The starting design was a nanobody against the bacterial ribonuclease VapC.

Target sequence: MSIPSRCVVDASVGIKLIVCEDLSDQATELLSDPHVALDVPDLFFVECANVLWKKVRRGEYLADDAVGDLADLRDIEPSIVSTADLVERAFLIANAEDISAYDACYVALADSLAVPLVTADDRLAAKLAGTGHRVLTLGEM

Starting nanobody: EVQLVESGGGLVQAGESLRLSCAASGSVSGIKRMGWYRQPPGKQREGVAAIKGDGTISYAESVKGRFAISKANAKNTVYLQMNSLRPEDTAVYYCKVKVGLKRYWGQGTQVTVSS

Predicted structure:
Amino acid sequence: MSIPSRCVVDASVGIKLIVCEDLSDQATELLSDPHVALDVPDLFFVECANVLWKKVRRGEYLADDAVGDLADLRDIEPSIVSTADLVERAFLIANAEDISAYDACYVALADSLAVPLVTADDRLAAKLAGTGHRVLTLGEM
Amino acid sequence: EVQLVESGGGLVQAGESLRLSCAASGSVSGIKRMGWYRQPPGKQREGVAAIKGDGTISYAESVKGRFAISKANAKNTVYLQMNSLRPEDTAVYYCKVKVGLKRYWGQGTQVTVSS
């Protein structure tokens, strides 16, 4: 199955929608598909904002473009889960799999919903391969 | 689908002016934002100017007061008037258009400013 009916997406997917890079078409297809239910921890928005802020600070991106892009991410209307509800499970996953607590929040949410995590971060996907956590990359889709 | 055609680039001397244009065609209903980015030789692409559907305009600090962005809604065309050009303005200039969640980029037009 190339596109799941429900998934968690991480900030790497959100950034592919916003910044013109490889896989941006795949990210747009996933994030704009009305038949796909999307879930994110609230951290998702902060991580996307921080990536854009760094680009703006370096002159690579206009600040008003970044604000509009963050509004677009909100307008997708994913279901939002508090990281406070995820952090204990996320810590156990981060410790077991040697990934950051930030990444582990997405994994914890996906596990709790029994849905895949979709990521554009191939290193994260490689670290989680064979672990029992369901992870899909944008490139596989 | 949206296609973008940039024009107006070229080679000029420092202090001169150029006007770039970018015409959008295809499924152009509901353009939210049109603008310009540039990629100087050997550097990352950087923002230059943008204009929103409501007329709100933004400029990079390095071009404020020298560049002016405008649009012709009936033609779905955005313009960049570049005055008082400097050698550091040398770059490939890219048109960027946002329609819904889709971002479209032109193929680029070269601007070269010699001393």

Residues are numbered sequentially along each chain, not by an antibody scheme. All structures and binding effects here were computed, and none was measured.

The nanobody lay against an acidic, largely helical surface. Its CDR1 residues Lys32 and Arg33 and CDR3 residues Lys98 and Arg103 formed salt bridges across the target's Asp65, Asp69 and Asp72. Leu101 in CDR3 rested against the target's Ile76, while framework residues Tyr37, Gln44 and Gly47 met the target loop from Gly59 to Leu62. Each trial was compared with the parent, the best design up to that point.

## Trial 1

Lys32 to Gln, Arg33 to Ile and Ser58 to Leu: probably a far worse binder. No reliable binding pose emerged. The substitutions removed CDR1's salt bridges to the target's Asp72 and Asp65, and the CDR2 hydroxyl that hydrogen-bonded to Asp64. Any of these losses could have mattered.

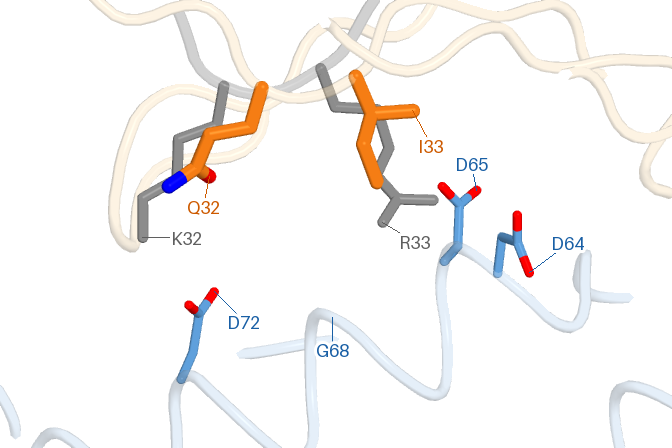
Arg33 to Ile and Lys32 to Gln near Asp64, Asp65 and Asp72, with old side chains gray, new ones orange and target residues blue. Only one of the repeated predictions is pictured each time, with dashes for its possible hydrogen bonds; a bond that most other predictions lack is treated as absent in the text.

## Trial 2

For Ala50 to Arg, Thr56 to Asn, Tyr59 to Ile and Lys102 to Ser, the prediction in short was much worse. The variant could not be placed with confidence. In CDR2, Ala50 and Tyr59 had only grazed the target and Thr56 had no lasting contact, while Lys102 in CDR3 had leaned on the target's Thr28. Arginine may have crowded position 50, but it was not tested alone.

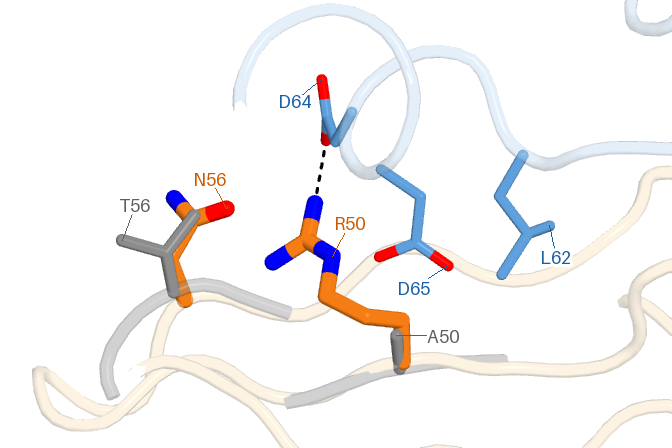
Ala50 to Arg and Thr56 to Asn, with the target's Leu62, Asp64 and Asp65.

## Trial 3

Leu101 to His appeared, in the model, to compromise binding. Leucine had packed against the target's Ser32, Asp72 and Ile76. Histidine kept Asp72 and reached Asp75 but left the other two. A new salt bridge from the binder's Lys96 to the target's Asp65 did not compensate, suggesting that nonpolar packing on Ile76 was valuable.

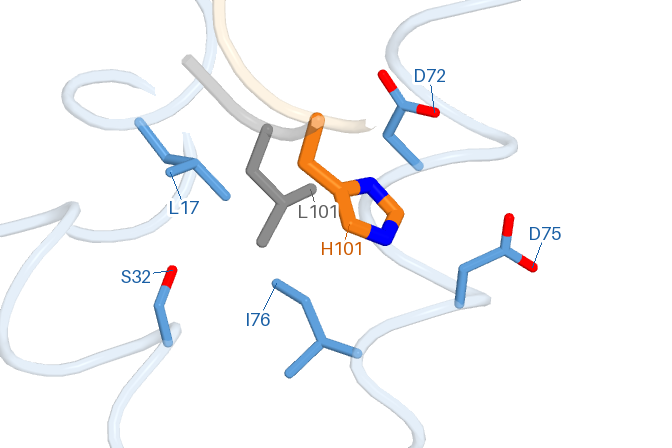
Leu101 to His beside the target's Ser32, Asp72, Asp75 and Ile76.

## Trial 4

The variant with Thr56 to His, Tyr59 to Arg, Leu101 to Ser and Arg103 to Phe looked like a much poorer predicted binder than the parent. Its placement was uncertain. It gave up both Leu101's nonpolar bulk and Arg103's salt bridges to the target's Asp69 and Asp72, and the four effects could not be separated.

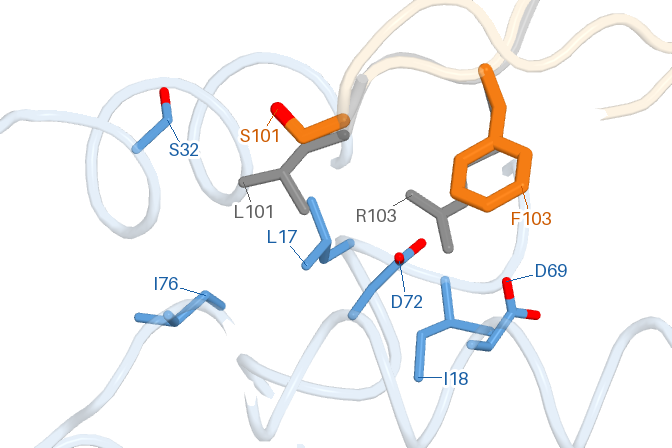
Arg103 to Phe and Leu101 to Ser, laid onto the parent's pose, with the target's Asp69, Asp72 and Ile76.

## Trial 5

With Thr56 to Ser, Ser58 to Thr and Leu101 to Asn, we expected binding far weaker than the parent's. There was no dependable pose. Polar asparagine was plausibly a poor partner for the target's Ile76, although threonine's extra methyl group might also have disturbed the binder's hydrogen bond to Asp64.

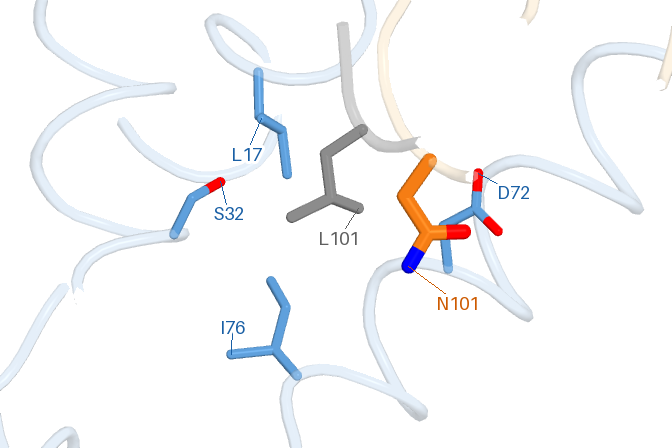
Leu101 to Asn near the target's Leu17, Ser32, Asp72 and Ile76.

## Trial 6

Ser58 to Ile: probably a much weaker binder. This substitution alone left the model without a credible complex. Serine had hydrogen-bonded to the target's Asp64, so a branched hydrocarbon likely both broke that bond and made a poor neighbor for the carboxylate.

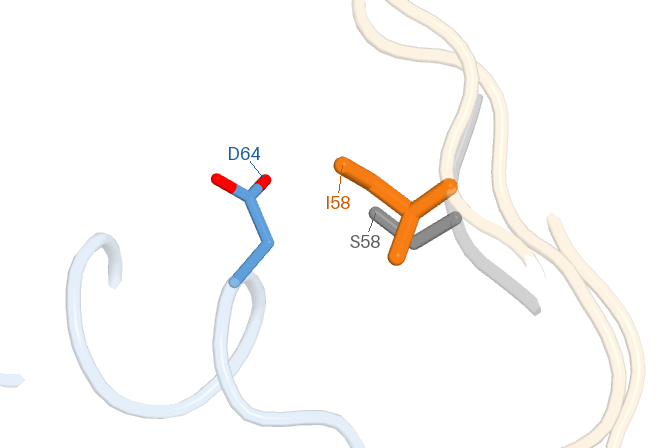
Ser58 to Ile beside the target's Asp64.

## Trial 7

The computed verdict on Arg33 to Ile, Ala50 to Phe, Ser58 to Ile and Lys98 to Leu was far worse. Again no pose was convincing. Hydrophobic groups replaced the binder's partners for the target's Asp64, Asp65, Asp69 and Asp72. Since Ile58 had been enough to do this alone, the trial said little about the others.

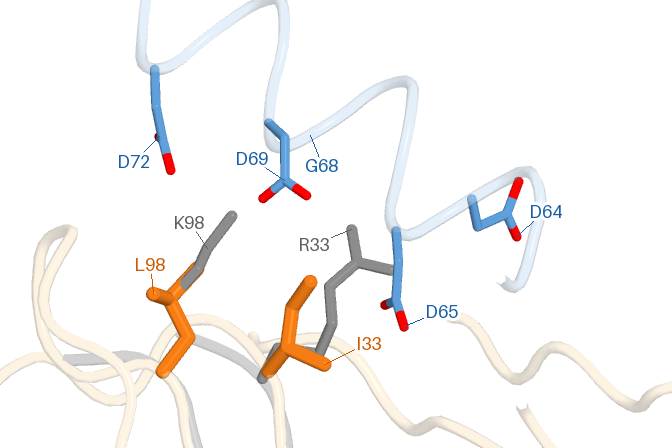
Arg33 to Ile and Lys98 to Leu, laid onto the parent's pose, with the target's Asp64, Asp65, Asp69 and Asp72.

## Trial 8

Arg103 to Asn was predicted to boost binding. Asparagine traded the salt bridges to the target's Asp69 and Asp72 for hydrogen bonds to Tyr61 and the backbone of Ile18. The binder's Arg33 shifted its packing from Asp65 to Gly68 and gained a salt bridge to Asp72. Its Tyr37 bonded to the backbone of Leu62, though Lys96 lost its bond to Tyr61. Arg103's charge may have been redundant with other basic residues so close. This variant became the parent.

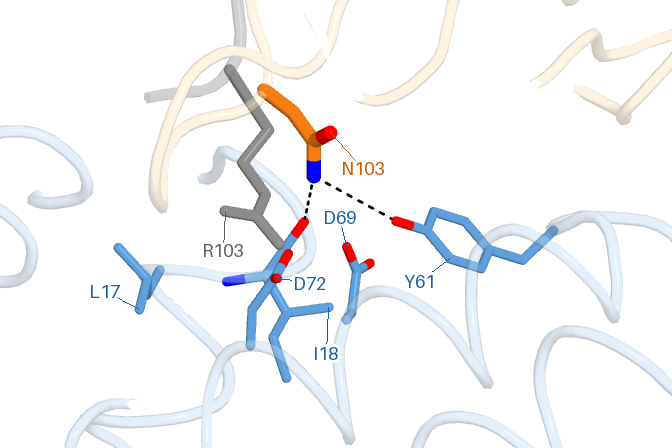
Arg103 to Asn among the target's Ile18, Tyr61, Asp69 and Asp72.

## Trial 9

The variant with Ser29 to Phe, Ala50 to Asn, Lys52 to Arg and Ser58 to His was modelled as a better binder than the parent. Asn50 packed against the target's Leu62, Asp64 and Asp65 and hydrogen-bonded to both aspartates, where alanine had made only glancing contact. Arg52 turned simple packing on Asp64 into a salt bridge, His58 preserved serine's hydrogen bond, and Lys96 regained the target's Tyr61. Phe29 in CDR1 made no stable contact. Fuller polar pairing around Asp64 probably helped, though no substitution was isolated. All four were carried forward.

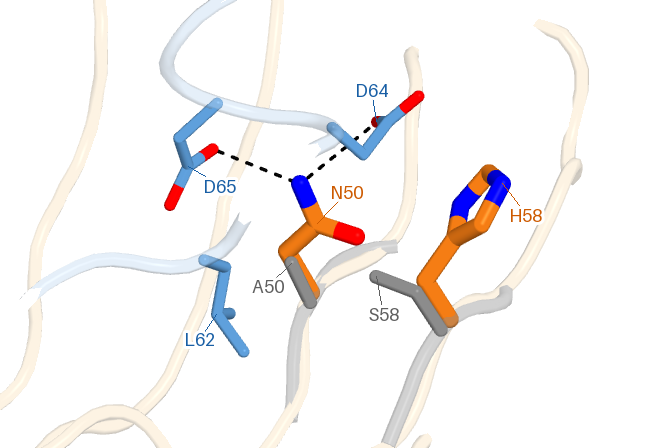
Ala50 to Asn and Ser58 to His against the target's Leu62, Asp64 and Asp65.

## Trial 10

For Asn50 to Ala, His58 to Ala, Leu101 to Tyr and Lys102 to Arg, expected binding was weaker than the parent's. The alanines removed CDR2 hydrogen bonds to the target's Asp64 and Asp65. Leu101 had by now also been touching the target's Leu17 and Leu31, and tyrosine kept Leu17, Asp72 and Ile76 but lost Leu31 and Ser32. Arg102 maintained lysine's salt bridge to the target's Asp25, so the other changes seemed likelier causes.

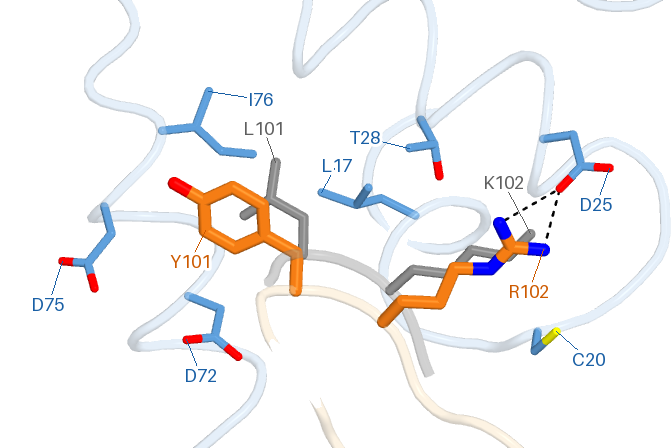
Leu101 to Tyr and Lys102 to Arg with the target's Leu17, Asp25, Asp72 and Ile76.

## Trial 11

Asn50 to Ala, Gly55 to Asp and Asn103 to Tyr: probably a worse binder. Position 50 again lost its hydrogen bonds. Tyr103 packed on the target's Ile18 and bonded to Asp69 in place of asparagine's bonds, and the binder's Leu101 slipped off Asp72. Asp55 had no persistent contact but added negative charge to a binder facing an acidic surface. Ala50, shared with the previous trial, was a reasonable suspect.

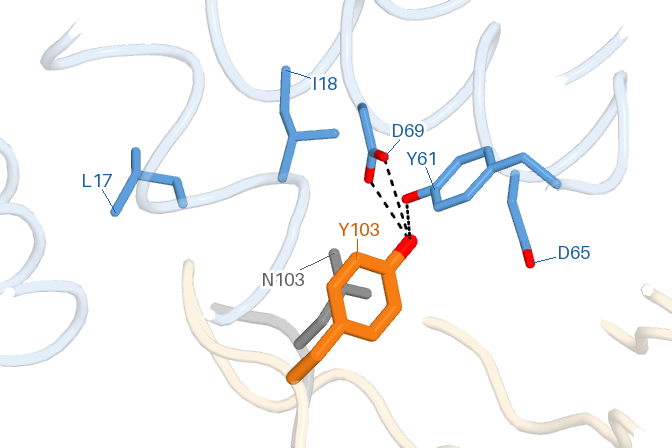
Asn103 to Tyr near the target's Ile18, Tyr61 and Asp69.

## Trial 12

In a word, the prediction for Asn103 to Ile was neutral. Isoleucine exchanged hydrogen bonds to the target's Tyr61 and Ile18 backbone for packing on Ile18, while the binder's Arg52 added a bond to the backbone of Asp64. Polar and nonpolar contacts seemed about equally useful here. The parent kept Asn103.

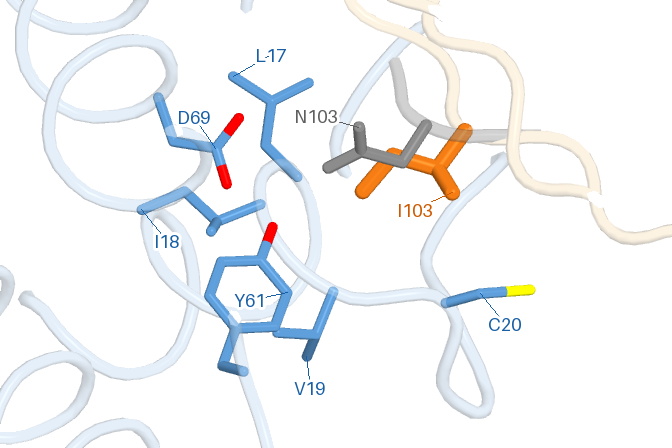
Asn103 to Ile beside the target's Leu17, Ile18 and Tyr61.

## Trial 13

Arg33 to Ser, Leu101 to Ser and Asn103 to Lys appeared to compromise predicted binding severely. Arg33 had bridged the target's Asp65, Asp69 and Asp72, whereas serine only brushed Asp65. Ser101 retained Asp72 but none of the hydrophobic partners, and the binder's Asn50 lost its packing. Lys103 kept asparagine's hydrogen bonds and added a salt bridge to the target's Asp69, which pointed to the two serines as the likelier problem.

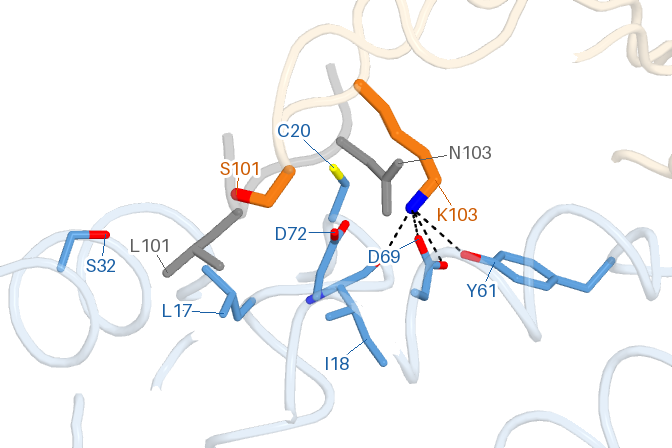
Asn103 to Lys and Leu101 to Ser with the target's Ile18, Tyr61, Asp69 and Asp72.

## Trial 14

The variant with Thr56 to Val, Ile57 to Thr and Asn103 to Ile looked, by computation, like a better binder than the parent. Ile103 again swapped hydrogen bonds for packing on the target's Ile18, which alone had been neutral. Neither CDR2 position held a steady target contact before or after, so contacts did not explain the gain. An effect on loop shape was possible. This became the parent.

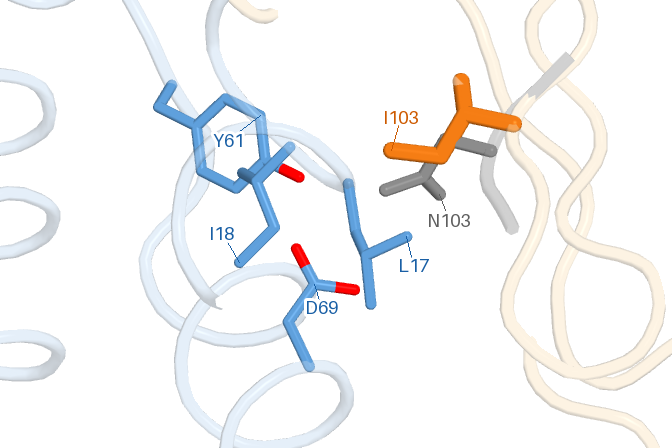
Asn103 to Ile with the target's Leu17, Ile18, Tyr61 and Asp69.

## Trial 15

With Arg33 to Lys, we expected weaker binding than the parent's. Lysine paired with the target's Asp64 and Asp65 but abandoned Gly68, Asp69 and Asp72, and the binder's Asn50 stopped packing on Asp64 and Asp65. Charge alone seemed insufficient, probably because arginine's longer reach and broad guanidinium group could span aspartates along the helix.

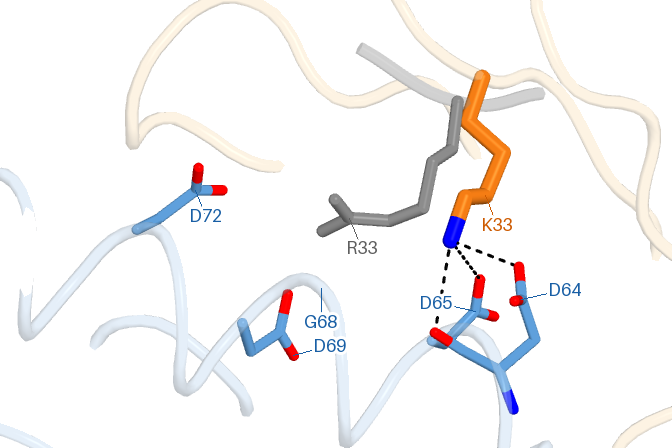
Arg33 to Lys along the target's Asp64, Asp65, Gly68, Asp69 and Asp72.

## Trial 16

Lys32 to Arg, Arg33 to Gln and Ile103 to Arg: probably a far worse binder. Arg32 kept the salt bridge to the target's Asp72, and Arg103 reached Asp69 and Asp72 while still touching Ile18. Gln33, however, offered only a hydrogen bond to Asp65. The binder's Asn50 lost packing, and its Leu101 left the target's Leu17. Extra charge at 103 apparently could not replace Arg33.

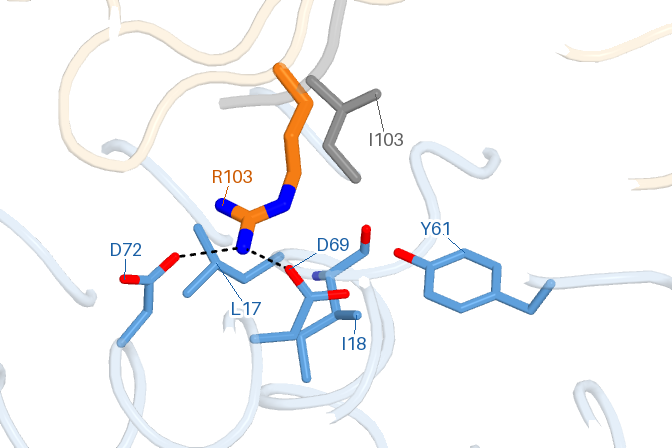
Ile103 to Arg near the target's Ile18, Asp69 and Asp72.

## The final design

The best design came from trial 14 and was predicted, with a confident interface, to bind far better than the start. It carried Ser29 to Phe, Ala50 to Asn, Lys52 to Arg, Thr56 to Val, Ile57 to Thr, Ser58 to His and Arg103 to Ile.

Final nanobody: EVQLVESGGGLVQAGESLRLSCAASGSVFGIKRMGWYRQPPGKQREGVANIRGDGVTHYAESVKGRFAISKANAKNTVYLQMNSLRPEDTAVYYCKVKVGLKIYWGQGTQVTVSS

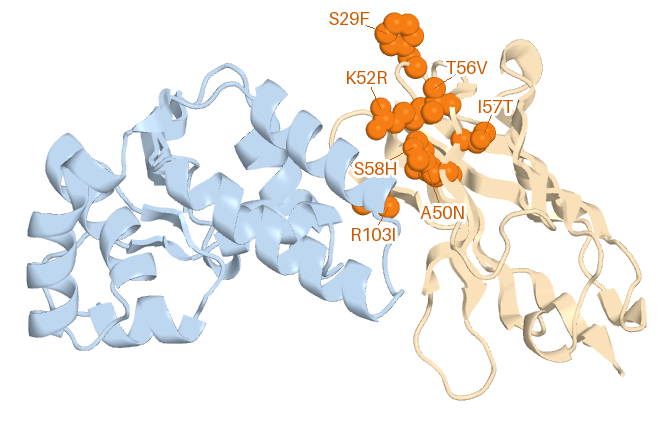
The final complex, with the target pale blue, the binder pale orange and side chains that differ from the start as orange spheres.

The predictions favored basic and hydrogen-bonding side chains along the target's acidic helix. Binder position 33 preferred arginine, spanning Asp65, Asp69 and Asp72, with support from Lys32, Lys96 and Lys98. In CDR2, Asn50, Arg52 and His58 were favored as a group around the target's Asp64 and Asp65. Leu101 suited the patch formed by the target's Leu17, Leu31 and Ile76, and Lys102 paired with Asp25. Position 103 did well with uncharged asparagine or isoleucine beside the target's Ile18. The framework contacts with the Gly59 to Leu62 loop were never substituted.

The predictions argued against replacing Arg33, even with lysine, against polar or aromatic replacements for Leu101, and against a branched hydrophobic residue at 58. More positive charge was not automatically better, and it appeared to help only where it was well placed among the target's aspartates.